Engineer: The target is a cyanobacterial protein with a cro/C1-type helix-turn-helix domain, and the binder is an antibody Fv.

Target sequence: MGKAGQALKQVLEEYGISQYSLSVAMDVERNNVHRWVNEKRDPTAETVVEIVRALKKLNPEASKAFVQIYLGDEQ

Starting design: VH: QVQLQQSGAELARPGASVKLSCKASGYLSTVHLMQWLKQRPGQGLEWIGAILPDKGKAKFTQKFKDKATLTADKSSTTAYMQLSSLASEDSAVYYCARQELPGSERLYWGQGTTLTVSS VL: QAVVTQESALTTSPGETVTLTCRSSTGAVAELYVVNWVQEKPDHLFTGLIGGNGSRIPGVPARFSGSLIGDKAALIITGAQTEDEAIYFCALGHGYPLVFGGGTKLTVL

Here is the predicted structure of the unmutated complex.
Amino acid sequence: MGKAGQALKQVLEEYGISQYSLSVAMDVERNNVHRWVNEKRDPTAETVVEIVRALKKLNPEASKAFVQIYLGDEQ
Amino acid sequence: QVQLQQSGAELARPGASVKLSCKASGYLSTVHLMQWLKQRPGQGLEWIGAILPDKGKAKFTQKFKDKATLTADKSSTTAYMQLSSLASEDSAVYYCARQELPGSERLYWGQGTTLTVSS
Amino acid sequence: QAVVTQESALTTSPGETVTLTCRSSTGAVAELYVVNWVQEKPDHLFTGLIGGNGSRIPGVPARFSGSLIGDKAALIITGAQTEDEAIYFCALGHGYPLVFGGGTKLTVL
Repeated sequence: MGKAGQALKQVLEEYGISQYSLSVAMDVERNNVHRWVNEKRDPTAETVVEIVRALKKLNPEASKAFVQIYLGDEQ
Repeated sequence: QVQLQQSGAELARPGASVKLSCKASGYLSTVHLMQWLKQRPGQGLEWIGAILPDKGKAKFTQKFKDKATLTADKSSTTAYMQLSSLASEDSAVYYCARQELPGSERLYWGQGTTLTVSS
Repeated sequence: QAVVTQESALTTSPGETVTLTCRSSTGAVAELYVVNWVQEKPDHLFTGLIGGNGSRIPGVPARFSGSLIGDKAALIITGAQTEDEAIYFCALGHGYPLVFGGGTKLTVL
């Protein structure tokens, strides 16, 4: 599980956002979200932007948490 | 609570088109999936397609991709389904169903719109 | 394309607990599916019962609950009543399209 996948898994669990809801909000196959959160295959940088945008619409606090977890140590 | 109000019954001739509406009210989420279903007498539910108004994206089963067009207004409170080239097999009750996201992913149903296609 | 399978018919008696099941041909219903349960009463009256996380839709009687049993989804009616005689559909979302089972006709005698 890559760093973006780990952050996503944590945020989805913490904020009660299902992988289904994220996949619908992003208009991607549910298996793509499953791969990110359960496999060692991170989303691309462009896909990370789409994840942040979808999370912001589903729950703005989840979006902030994702960015902080994923990138916060790099600031 | 979400409530869905569908437009009234329609009577149409073969070859015509009809536009059905589905208006949502209540406490609405910012992201939802609006789905459309068909039920002919004595038959189960048949999924037609869905629209994600946030992205303006619609998907259909193969059977309906040339029959149905899905749109939604900019506020995303009203969704529309246009059925074209009507035939007798299009006579059915049509339902909209709104799936709220995130959270419980609850499915709220409209009351149905009866379409009768007759010569 | 997934096939969603439900019992075609079940019979119960008032006061009994009855379990309706829902299975997907593509695998276990659990983590990958959003499960909705819907009741159809005469004159094509469709009412949502259970949402994707197993919660009841507001206004639905407490005797209705959703659960996961093994690789299937289940609708449990604890203390069935005569007005529960209806057709019950499960709808499985894996993305879209949302796939409906054929429905279970519940008779309460």

Where is the site?

Analyst: It spans the target's helical residues Tyr20, Ser21, Val24, Ala25, Met26, Arg30, Lys57 and Leu58, with loop residues including Ser18 and Asp27. Numbering is sequential along each chain. Every structure and binding outcome here is computed, not measured.

Engineer: What happens with lysine in place of heavy-chain Glu105, in CDR-H3?

Analyst: Computed binding goes down sharply. The glutamate hydrogen-bonds to target Ser18 and Ser21 and rests against Tyr20. With lysine, the complex has no reliable predicted arrangement. A long, positive side chain may suit this spot poorly. The starting design remains our baseline, the best so far.

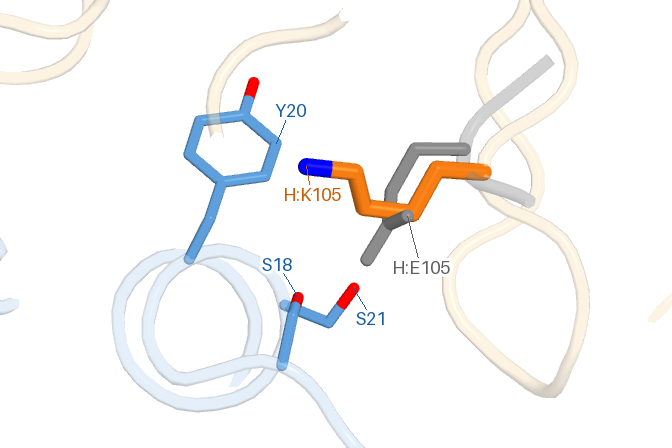
Lysine (orange) in place of heavy-chain Glu105 (gray), with target Ser18, Tyr20 and Ser21 in blue. Dashes in these pictures mark polar contacts in a single prediction; the text counts only contacts that most of the models share.

Engineer: And alanine in place of light-chain Gly93, in CDR-L3?

Analyst: That ranks far better and becomes the baseline. Glycine only grazes target Tyr20, whereas alanine packs against it, so the added methyl probably fills a gap beside the ring. Light-chain His94 also gains contact with target Arg30, while contacts with target Met26 and His34 are lost.

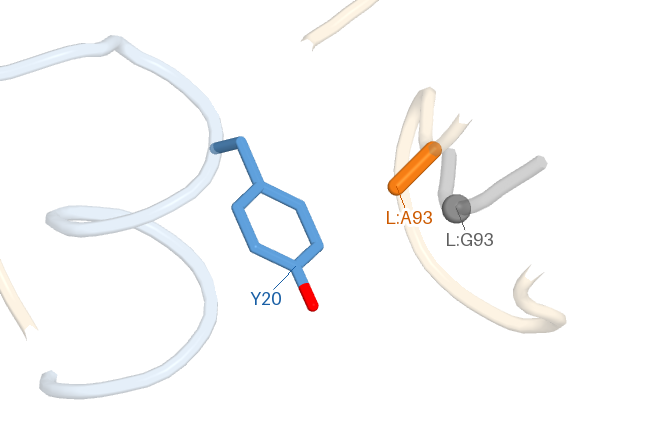
Alanine in place of light-chain Gly93, with target Tyr20.

Engineer: What about asparagine in place of light-chain Val34, in CDR-L1?

Analyst: It is a poorer predicted binder, so valine stays. Both residues lie against target Tyr20, but light-chain His94 loses a hydrogen bond to target Asn31. A nonpolar neighbor may suit the ring better, at least in this baseline.

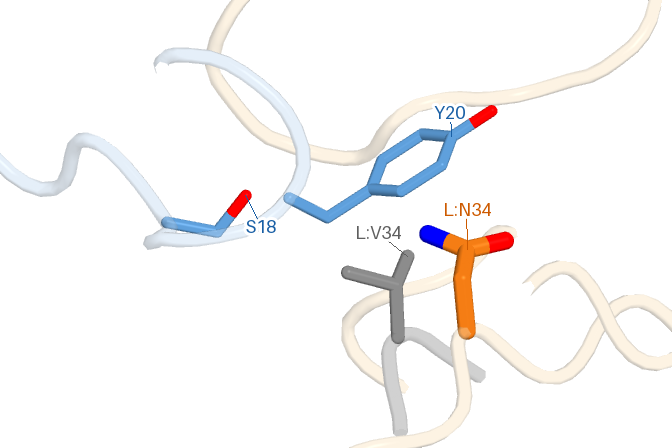
Asparagine in place of light-chain Val34, with target Ser18 and Tyr20.

Engineer: Suppose the light chain takes arginine in place of both Leu32 and His94?

Analyst: Predicted affinity decreases, and neither is kept. Position 32, in CDR-L1, only brushes target Arg30 either way. At 94, in CDR-L3, arginine keeps the hydrogen bond to target Asn31 but trades histidine's packing against Arg30 for a nearby positive charge, which probably repels it.

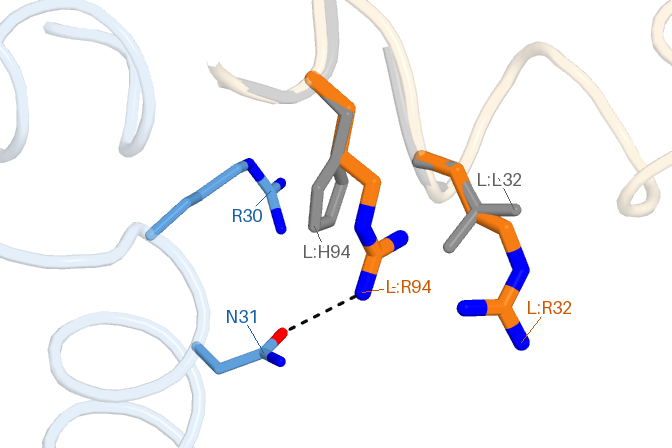
Arginine in place of light-chain Leu32 and His94, with target Arg30 and Asn31.

Engineer: And arginine in place of light-chain Leu32 alone?

Analyst: It ranks about the same, so leucine stays. Neither side chain does more than skim target Arg30. That points to position 94 as the likely problem in the previous round.

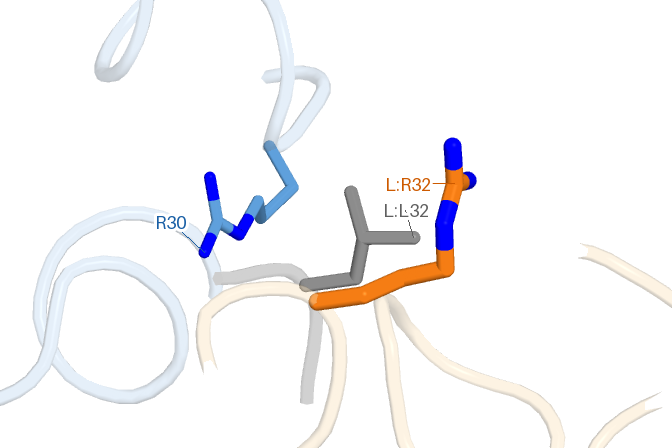
Arginine in place of light-chain Leu32, with target Arg30.

Engineer: How does lysine fare in place of light-chain Tyr96, in CDR-L3?

Analyst: It is predicted to bind far worse and is dropped. Tyrosine covers target Val24, while lysine finds no lasting partner, plausibly leaving that hydrophobic patch exposed. Light-chain His94 also loses target Arg30 and Asn31. New heavy-chain contacts with target Met26 and Lys57 do not compensate.

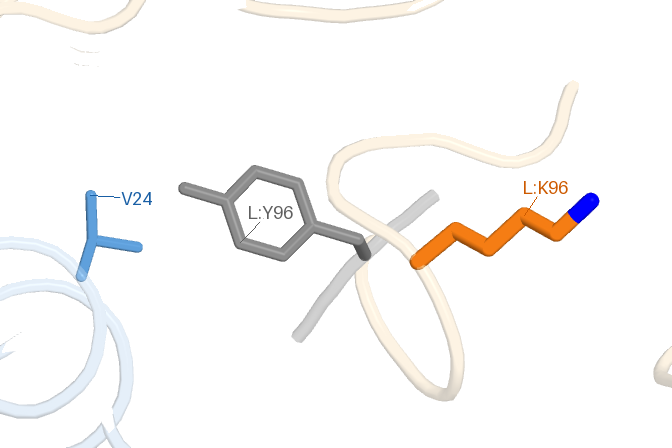
Lysine in place of light-chain Tyr96, with target Val24.

Engineer: In the heavy chain, what about methionine in place of Val31 with valine in place of Pro102?

Analyst: Computed binding goes up, and both join the baseline. In CDR-H1, Met31 keeps the packing against target Lys57 and Leu58 and also reaches Ala25. In CDR-H3, Val102 retains target Leu58 but gives up Ile17. Heavy-chain Lys55 gains target Met26 and Asp27, while light-chain His94 loses its bond to target Asn31. Methionine's longer nonpolar chain may fill this patch better, but neither mutation can be credited separately.

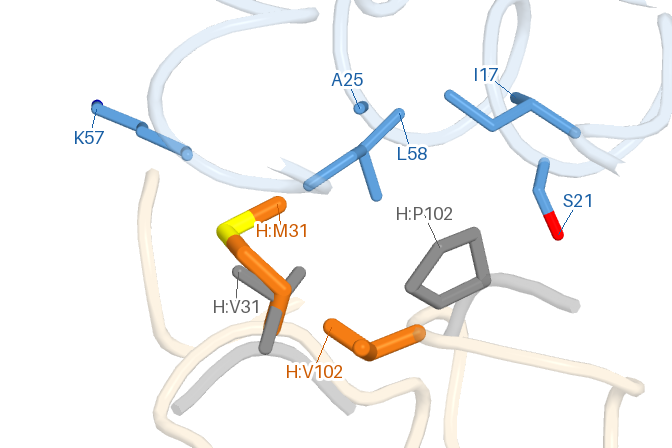
Methionine in place of heavy-chain Val31 and valine in place of Pro102, with target Ile17, Ala25, Lys57 and Leu58.

Engineer: On this baseline, what does arginine in place of light-chain Leu32 do?

Analyst: Predicted affinity is essentially unchanged, and the mutation is not kept. Either residue still sits at the fringe of target Arg30.

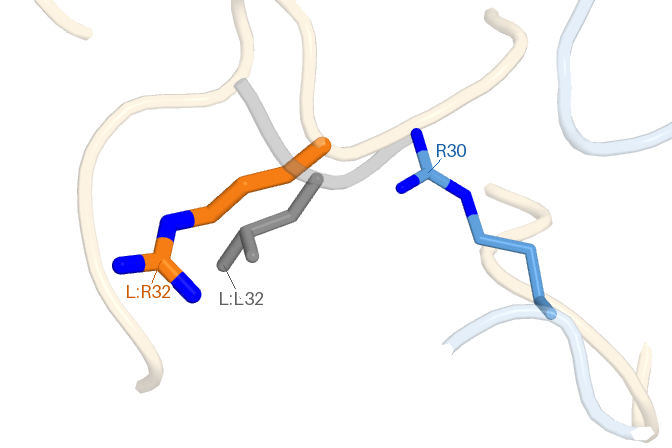
Arginine in place of light-chain Leu32, with target Arg30.

Engineer: And that same mutation together with isoleucine in place of heavy-chain Leu101, in CDR-H3?

Analyst: The pair ranks worse, so the baseline holds. Isoleucine packs against target Ser21 and Val24 as leucine does, adding a backbone hydrogen bond to Ser21. The arginine's backbone bonds to target Arg30, and bonds to target Tyr20 and Lys57 appear elsewhere. However, heavy-chain Met31 loses target Leu58. Since the arginine alone is neutral, isoleucine is the likelier cause, perhaps because its branching disturbs nearby packing.

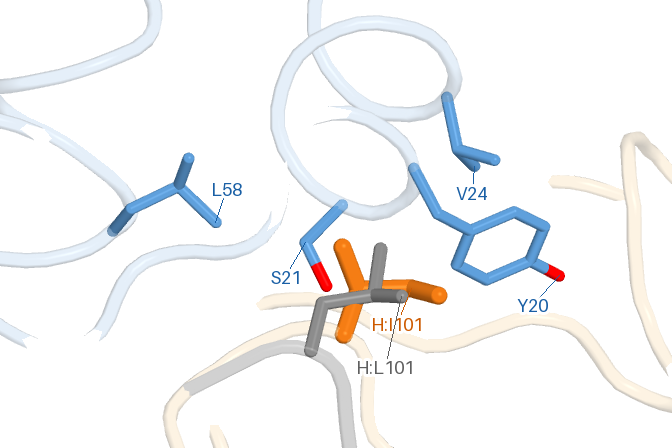
Isoleucine in place of heavy-chain Leu101, with target Tyr20, Ser21, Val24 and Leu58.

Engineer: What comes of glutamine in place of light-chain Pro97, in CDR-L3?

Analyst: Predicted affinity increases, making this the baseline. Neither residue holds a stable contact with the target, so the effect looks indirect. The backbone of light-chain Gly95 now hydrogen-bonds to target Tyr20, and heavy-chain Thr30 to the backbone of target Lys57, although some packing against target Val24, Asp27 and Arg30 goes. Removing the rigid proline may let the loop settle differently.

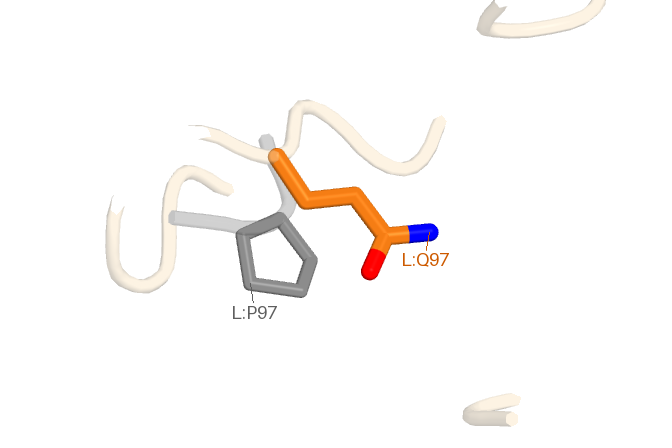
Glutamine in place of light-chain Pro97, with no target residue near enough to show.

Engineer: How about asparagine in place of light-chain Val34, plus phenylalanine in place of light-chain Tyr96?

Analyst: Computed binding stays about level, and neither is carried forward. Asn34 keeps the contact with target Tyr20 and adds a hydrogen bond to Arg30. Phe96 still covers target Val24, suggesting that the ring matters more than the hydroxyl. Meanwhile, heavy-chain Lys57 loses its salt bridge to target Asp27, and heavy-chain Glu105 its packing against Tyr20. Gains and losses may cancel.

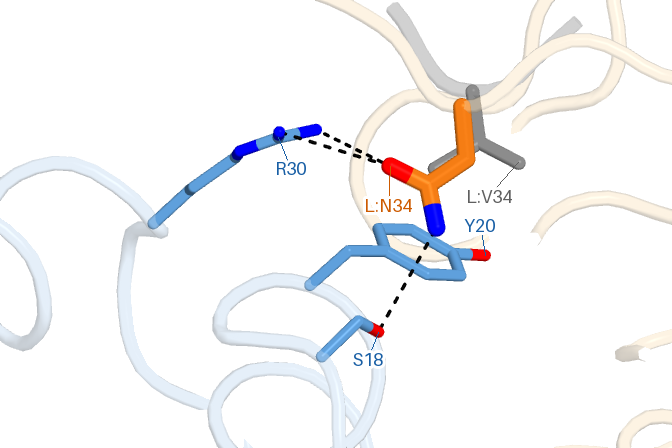
Asparagine in place of light-chain Val34, with target Ser18, Tyr20 and Arg30.

Engineer: What about leucine in place of heavy-chain Glu105, with arginine in place of light-chain Leu32?

Analyst: The ranking hardly moves, and the baseline stands. Leucine only grazes target Ser18 and Ser21, giving up glutamate's hydrogen bonds and its Tyr20 packing. The arginine remains marginal to target Arg30, and heavy-chain Lys55 leaves target Met26. The serine bonds seem dispensable, unless the arginine compensates.

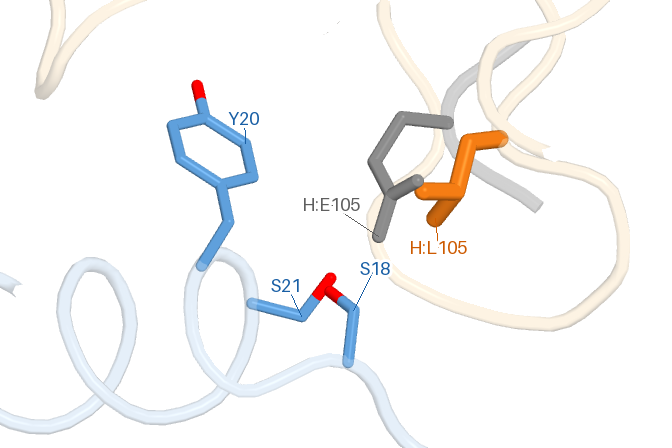
Leucine in place of heavy-chain Glu105, with target Ser18, Tyr20 and Ser21.

Engineer: And aspartate in place of heavy-chain Glu105?

Analyst: It is predicted to bind worse, so glutamate stays. Aspartate keeps the bonds to target Ser18 and Ser21 but loses the Tyr20 packing, while heavy-chain Lys57 gains packing against target Asp27. Leucine loses Tyr20 too, so that alone is no explanation. Perhaps the shorter side chain holds its charge in a less favorable place.

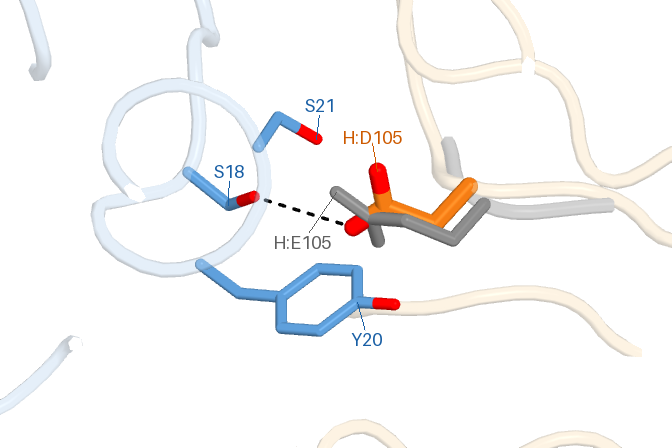
Aspartate in place of heavy-chain Glu105, with target Ser18, Tyr20 and Ser21.

Engineer: What does leucine do in place of light-chain Gly95, in CDR-L3?

Analyst: Computed binding goes down, and glycine is retained. The backbone bond to target Tyr20 survives, and leucine adds packing against Ser23 and Glu29. Heavy-chain Lys55 trades target Met26 for a bond to the Ala25 backbone, and heavy-chain Lys57 settles against target Asp27. These contacts do not explain the decline; the loop may need glycine's flexibility.

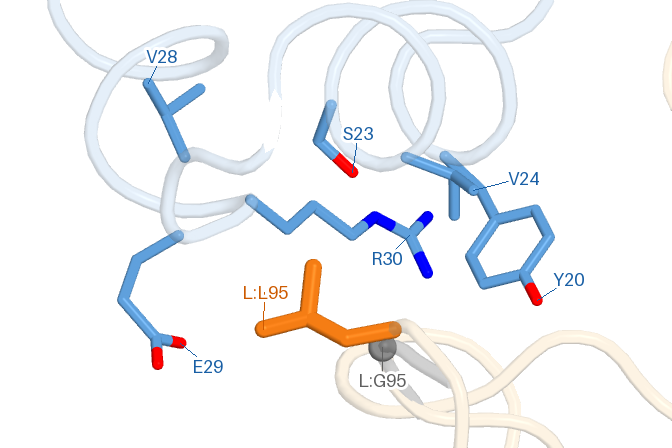
Leucine in place of light-chain Gly95, with target Tyr20, Ser23 and Glu29.

Engineer: And leucine in place of heavy-chain Glu105 by itself?

Analyst: Predicted affinity is about the same, leaving the baseline as it is. Again the bonds to target Ser18 and Ser21 and the Tyr20 packing go, as does heavy-chain Lys55's contact with target Met26. So leucine needs no help from the light-chain arginine. Glutamate's bonds may only just repay the cost of stripping water from its charge.

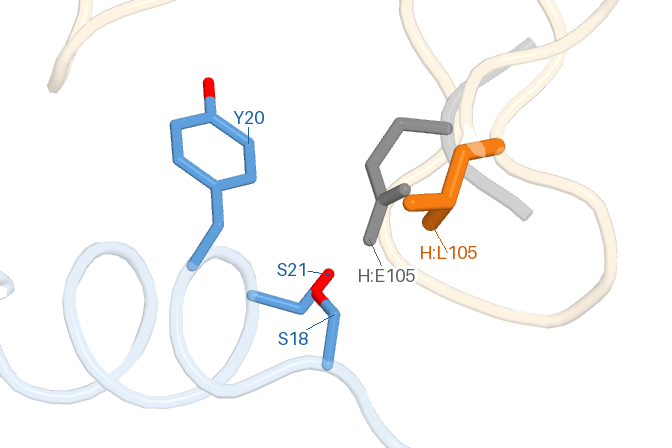
Leucine in place of heavy-chain Glu105, with target Ser18, Tyr20 and Ser21.

Engineer: Which design comes out best overall?

Analyst: The one carrying light-chain Ala93 and Gln97 with heavy-chain Met31 and Val102. It ranks far better than the start, and its interface is predicted with confidence.

Final design: VH: QVQLQQSGAELARPGASVKLSCKASGYLSTMHLMQWLKQRPGQGLEWIGAILPDKGKAKFTQKFKDKATLTADKSSTTAYMQLSSLASEDSAVYYCARQELVGSERLYWGQGTTLTVSS VL: QAVVTQESALTTSPGETVTLTCRSSTGAVAELYVVNWVQEKPDHLFTGLIGGNGSRIPGVPARFSGSLIGDKAALIITGAQTEDEAIYFCALAHGYQLVFGGGTKLTVL

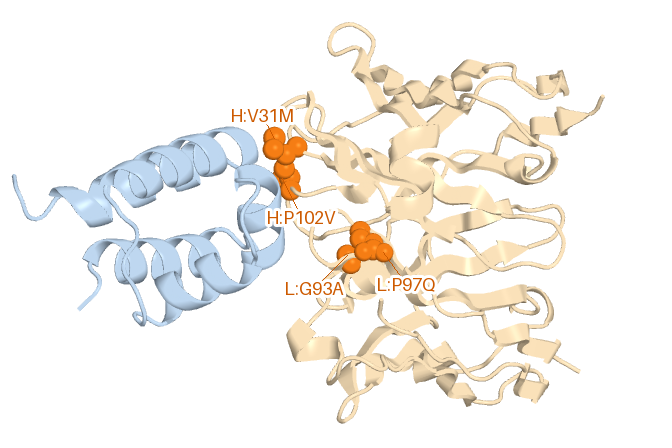
The final complex, with the target pale blue, the binder pale orange and the mutated side chains as orange spheres.

Engineer: So what does this target want from a binder?

Analyst: The predictions favor snug, largely nonpolar packing around target Tyr20 and Val24. Tyr20 takes small side chains at light-chain 93 and 34, plus hydrogen bonds from heavy-chain Gln99 and the light-chain Gly95 backbone. Val24 takes heavy-chain Leu33 and Leu101 and an aromatic ring at light-chain 96. Heavy-chain Met31 and Val102, favored as a pair, cover the patch around target Leu58.

Charges are matched too, though no round varies these positions: heavy-chain Lys57 and Lys59 meet target Asp27, and heavy-chain Asp54 meets target Lys57.

In the light chain, the predictions prefer glycine at 95 and glutamine over proline at 97, and disfavor lysine at 96, asparagine alone at 34 and probably arginine at 94. In the heavy chain, they accept glutamate or leucine at 105, but disfavor lysine or aspartate there, and probably isoleucine at 101. Added contacts alone do not ensure better predicted binding.